Biochemist: A phenylalanine stands out at this site, paired with another in a loop beside an isoleucine-rich helix. It belongs to UPF0102 protein A2887_03085, from Pseudomonadota, possibly shown here as a single domain.

The target reads: MHYNLRYKFGILAEKIAIIFLTIKGYKILEWRYKTHGGEVDIIAQKSHEIIFIEVKARKTKLLIEEVLRPQQIKRIKRAAEIFIAKNPRFHDCLWRFDFIEVGRFFIPKHHKNFIS

The starting minibinder reads: DEELKKDKKKLKKFFKLFKELPDEVTEEDYEDYPDALLDILKKYRDNKEAFAEIKKLYDKWFEQ

Structural biologist: That phenylalanine is the target's F106. Every structure and binding effect we discuss is computed, and none is measured. Each candidate swaps residues in the binder and is compared with the running best, initially the starting design.

Biochemist: Any predicted binding penalty from L41→E?

Structural biologist: Yes, a penalty. L41, in the binder's second helix, rests against target I19. With glutamate, the complex can't be modelled reliably, plausibly because a charge is costly to bury against a hydrophobic surface.

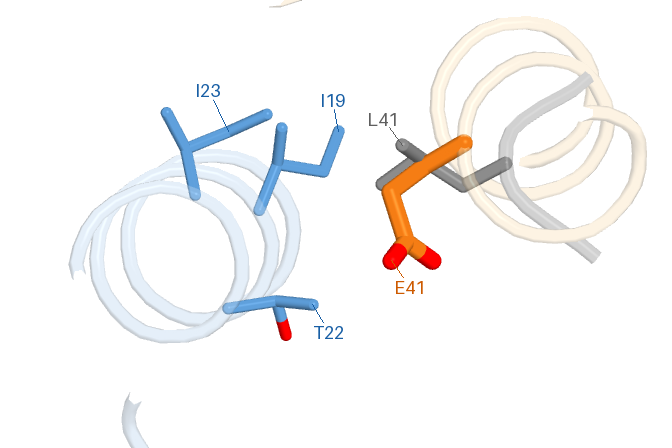
L41→E near target I19, T22 and I23, with the old side chain gray, the new one orange and the target's residues blue. Only one of the repeated predictions is pictured each time, with dashes for its possible hydrogen bonds; a bond that most other predictions lack is treated as absent in the text.

Biochemist: Weaker or stronger: the modelled binder with E31→V?

Structural biologist: Neither. This second-helix glutamate forms a salt bridge with target K8, whereas valine only grazes target K15. The bridge seems dispensable.

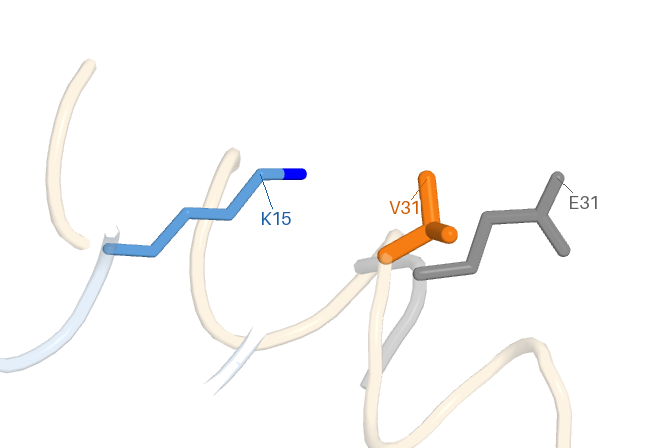
E31→V beside target K15, with the old binder laid onto the new pose.

Biochemist: What is the expected impact of P34→Y with K55→E?

Structural biologist: Predicted binding strength decreases. P34, in the second helix, touches target L12 and K15, and K55, in the third, touches target I23. The candidate has no dependable placement. Tyrosine may be too bulky, but either swap could be responsible.

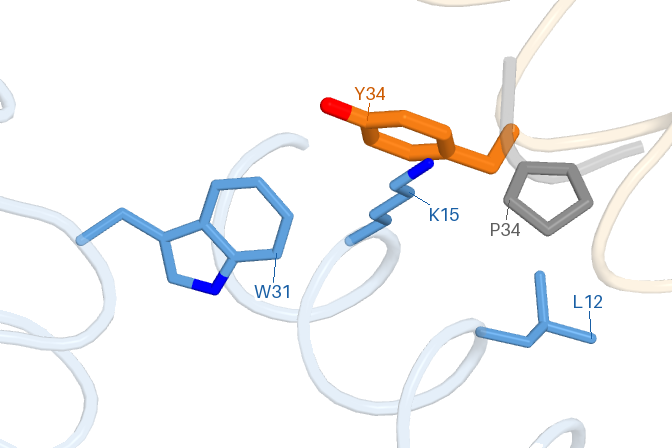
P34→Y near target L12, K15 and W31, with the variant laid onto the earlier pose.

Biochemist: Any predicted penalty from P34→A?

Structural biologist: None; it's a large bonus, and this becomes the running best. Alanine keeps the contact with target K15 but gives up L12. The binder repositions: its L21 reaches target F105, its D35 leans on K15, and its E27 trades a bridge to K8 for contact with F9. Alanine probably suits the helix better than proline while staying small.

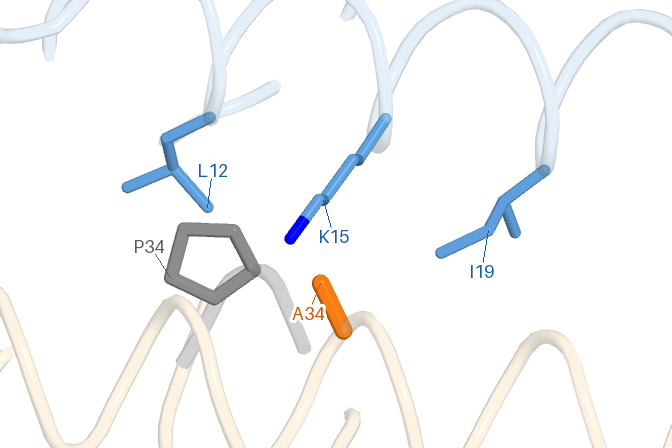
P34→A near target L12, K15 and I19.

Biochemist: Does L41→Y with Y58→I come out weaker or stronger?

Structural biologist: Weaker, by prediction. Position 41 keeps target I19 and T22 but loses I23, while position 58, in the third helix, keeps I23 but loses F20. The binder moves, and its F18 leaves target I16 and F106 for F105. Both swaps reshape hydrophobic contacts, so this pair can't apportion blame.

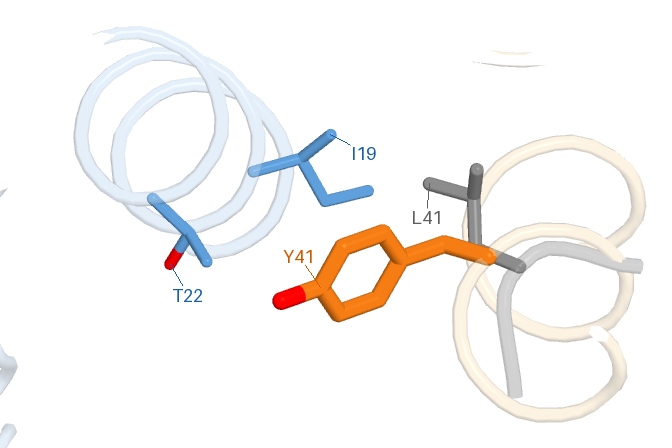
L41→Y near target I19 and T22, with the old binder laid onto the new pose.

Biochemist: How do D35→N and F51→K together affect binding?

Structural biologist: Predicted strength is essentially unaffected. In the second helix, asparagine replaces the salt bridge to target K15 with a hydrogen bond. In the third, lysine gives up phenylalanine's contacts with target T22 and I23. New contacts from binder Y58 to target K24 and binder F62 to target I107 may compensate.

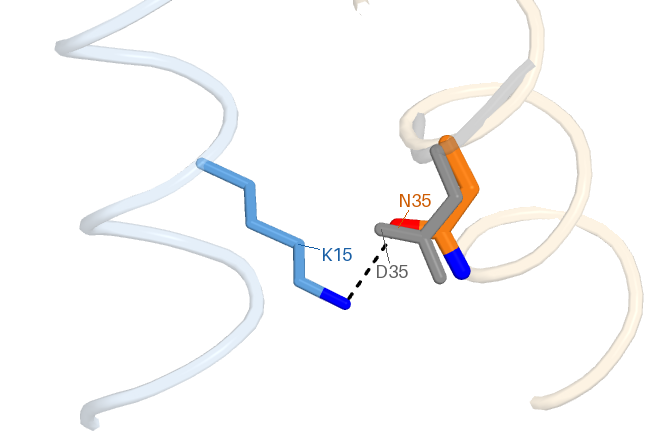
D35→N beside target K15.

Biochemist: Is a penalty expected from L37→I?

Structural biologist: None; it's a predicted bonus, giving a new running best. Both side chains lie against target I19 from the second helix. Isoleucine's branching may fit more snugly, though the contacts don't explain the gain.

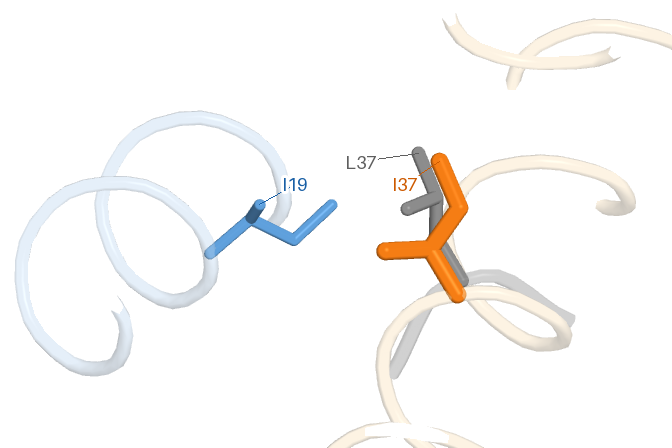
L37→I beside target I19.

Biochemist: Weaker or stronger in the models: K5→E?

Structural biologist: Neither. Position 5, in the first helix, makes no lasting contact with either charge. A bridge appears elsewhere, between binder D59 and target K24, without evident benefit.

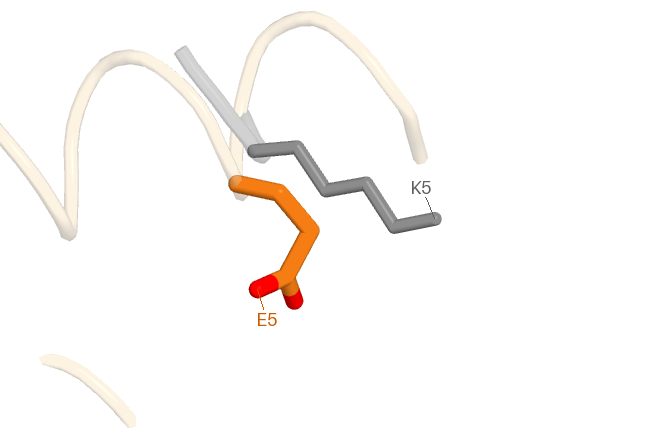
K5→E, with no target residue close enough to be drawn.

Biochemist: What does F18→W do to binding strength?

Structural biologist: It is predicted to decrease. From the first helix, F18 contacts target I16 and F106. Tryptophan keeps both and adds I19, while binder E31 moves from target L12 to bridge K15. The larger ring may crowd the fit; extra contacts need not help.

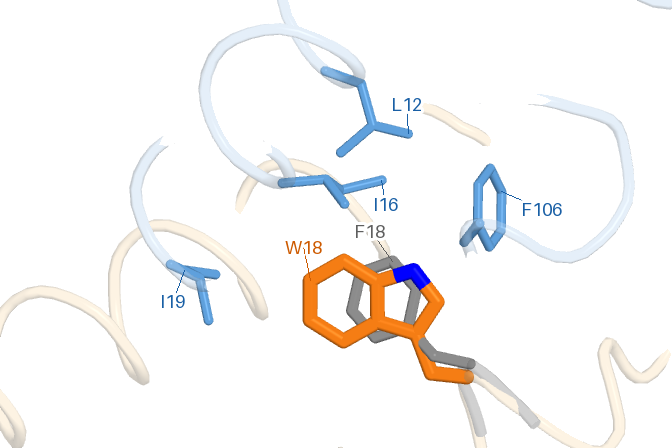
F18→W among target L12, I16, I19 and F106.

Biochemist: Any computed penalty from F18→N?

Structural biologist: Yes, a large one. Asparagine loses target I16 and F106 and merely brushes F105. Binder L21 also loses F106, E27 its hydrogen bond to the target backbone, and E31 its contact with L12. Taken with tryptophan, this suggests the position needs a hydrophobic group of about phenylalanine's size.

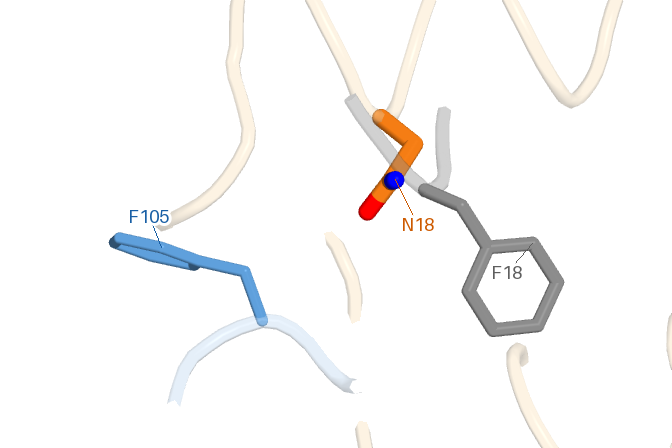
F18→N near target F105, with the old binder laid onto the new pose.

Biochemist: Is the binder weaker or stronger with I37→M and F51→W?

Structural biologist: Much weaker, as modelled. Methionine still meets target I19, and tryptophan still meets T22 and I23, so the contacts don't explain it. Methionine's flexibility or tryptophan's bulk could be at fault, but neither is tried alone.

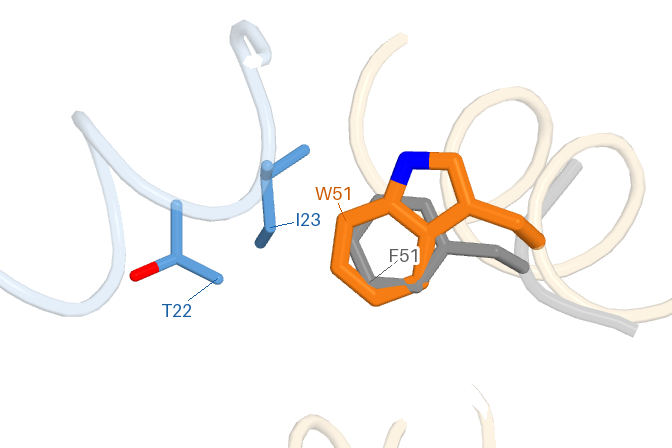
F51→W beside target T22 and I23.

Biochemist: What impact does E63→L have?

Structural biologist: Computed binding strength hardly changes. E63, in the binder's tail, bridges to target K24, while leucine finds no regular partner. An ion pair exposed to water often contributes little, which may apply here.

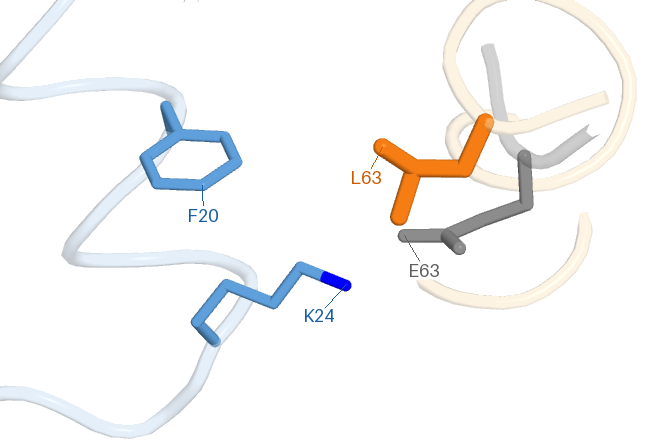
E63→L near target F20 and K24.

Biochemist: Does L41→P carry a predicted penalty?

Structural biologist: Yes, a heavy one. Leucine spans target I19, T22 and I23, but proline keeps only I23. Despite some gains elsewhere, binder F18 also loses target I16 and F106. Proline lacks a backbone NH, so it probably distorts the helix as well as covering less surface.

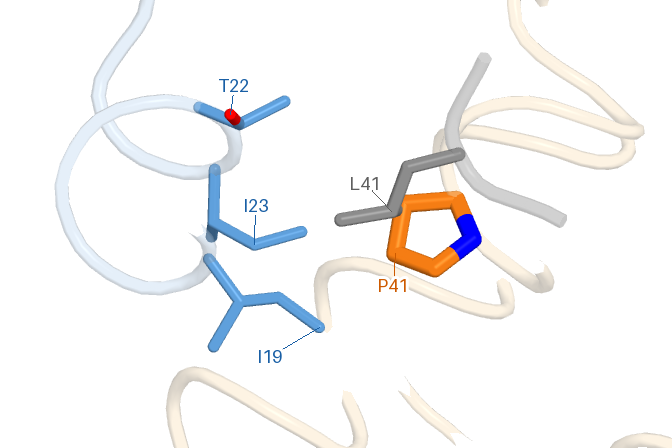
L41→P near target I19, T22 and I23.

Biochemist: Weaker or stronger: L21→A with E63→Q?

Structural biologist: Neither, the predictions say. L21, in the loop after the first helix, lies on target F105 and F106, and alanine only skims F106. Glutamine drops the bridge to target K24. Both interactions look peripheral.

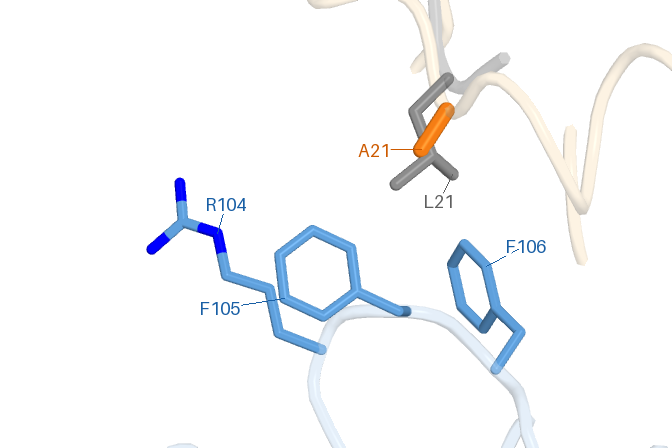
L21→A near target R104, F105 and F106.

Biochemist: How does binding respond to L41→R?

Structural biologist: Its predicted strength falls sharply. Leucine's hold on target I19, T22 and I23 gives way to a complex too uncertain to interpret. As with glutamate, a charge seems unwelcome on this largely hydrophobic patch.

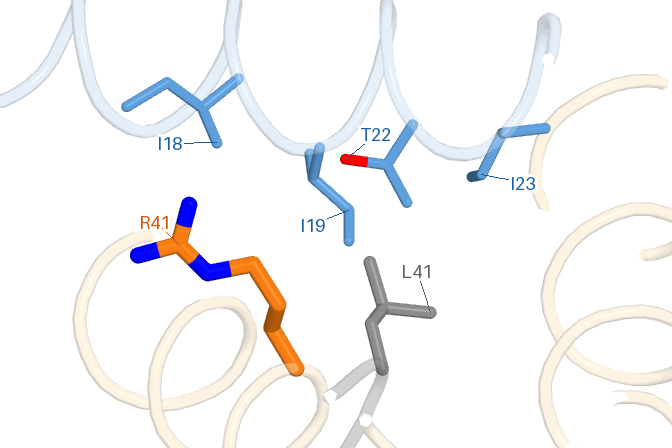
L41→R near target I18, I19, T22 and I23.

Biochemist: Any expected penalty from E27→Q with E63→S?

Structural biologist: None, and no bonus either. In the second helix, glutamine keeps contact with target F9 but loses glutamate's hydrogen bond to its backbone. Serine gives up the bridge to target K24. Neither polar link appears essential.

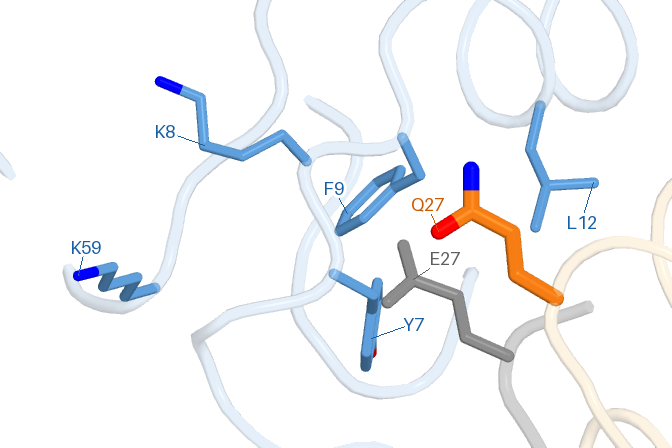
E27→Q near target Y7, K8, F9, L12 and K59.

Biochemist: And L41→Y on its own: weaker or stronger?

Structural biologist: Predicted to be weaker. Tyrosine keeps target T22 and I23 but loses I19. The binder resettles, bringing its W61 onto target I16 and I19 and taking its Y30 off F106. So tyrosine is costly even without the swap at 58, perhaps because its ring can't sit where leucine does.

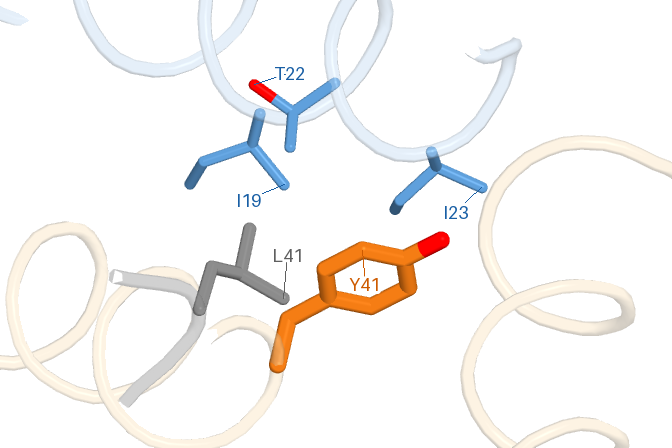
L41→Y near target I19, T22 and I23.

Biochemist: What is the impact of K19→R with E31→L?

Structural biologist: Predicted binding strength increases, and both swaps enter the running best. In the binder's first helix, arginine reaches target I107, where lysine had no consistent partner. Leucine at 31 covers target I11, L12 and K15, where glutamate met only L12. Binder F18 also gains target L12, and D59 bridges to K24. Broader nonpolar contact may explain it, with leucine reaching further than the earlier valine, but neither swap can take sole credit.

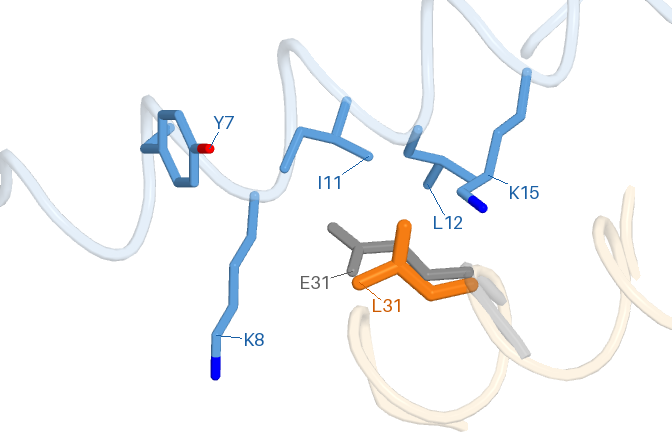
E31→L near target Y7, K8, I11, L12 and K15.

Biochemist: Any modelled penalty from Y30→G?

Structural biologist: None, nor a bonus. This second-helix tyrosine contacts target L12 and F106, while glycine scarcely reaches L12. Binder F18 loses L12 too, but binder P22 takes over from L21 on target F105 and F106, and D23 bridges to R104. That rearrangement may offset the missing ring.

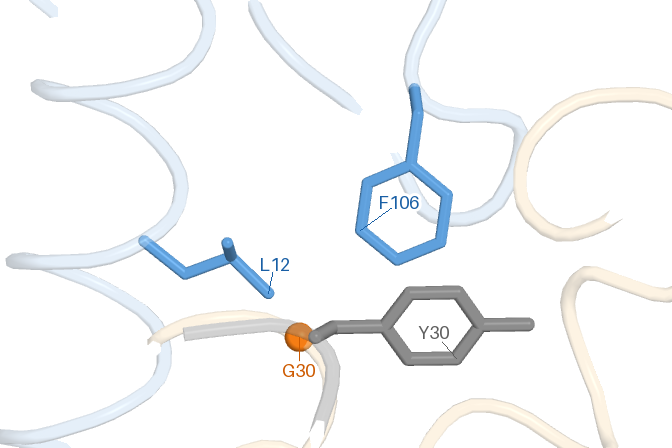
Y30→G near target L12 and F106.

Biochemist: Which design is best overall?

Structural biologist: The one carrying P34→A, L37→I, K19→R and E31→L. It is predicted to bind far better than the start, with a confidently modelled interface.

Its sequence is: DEELKKDKKKLKKFFKLFRELPDEVTEEDYLDYADAILDILKKYRDNKEAFAEIKKLYDKWFEQ

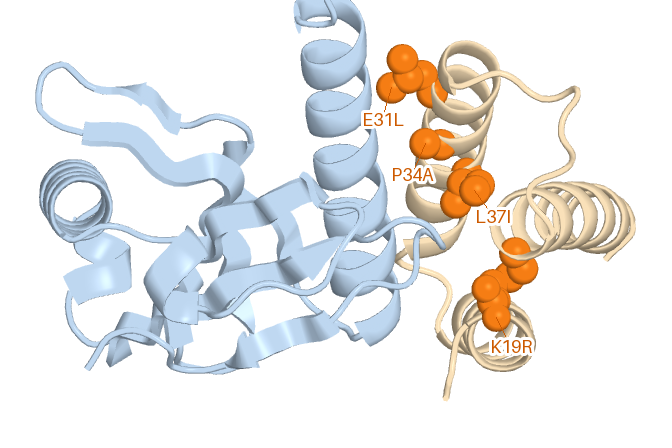
The final complex, with the target pale blue, the binder pale orange and the side chains that differ from the start as orange spheres.

Biochemist: So what does this target want from a binder?

Structural biologist: The predictions favor well-fitted hydrophobic side chains along its helix and neighboring loop. Binder position 41 favors leucine against target I19, T22 and I23, and position 18 favors phenylalanine against target L12, I16 and F106. Alanine does much better than proline at 34, beside target K15, and isoleucine beats leucine at 37, against target I19. Leucine at 31 and arginine at 19 are favored as a pair. Binder L38 and Y58 also cover target I19, though neither is varied alone.

The salt bridges from binder positions 31, 35 and 63 look expendable, and 5, 21, 27 and 30 tolerate the swaps tried. The predictions argue against charge, proline or tyrosine at 41, against tryptophan or asparagine at 18, and against the pairings of Y34 with E55 and M37 with W51.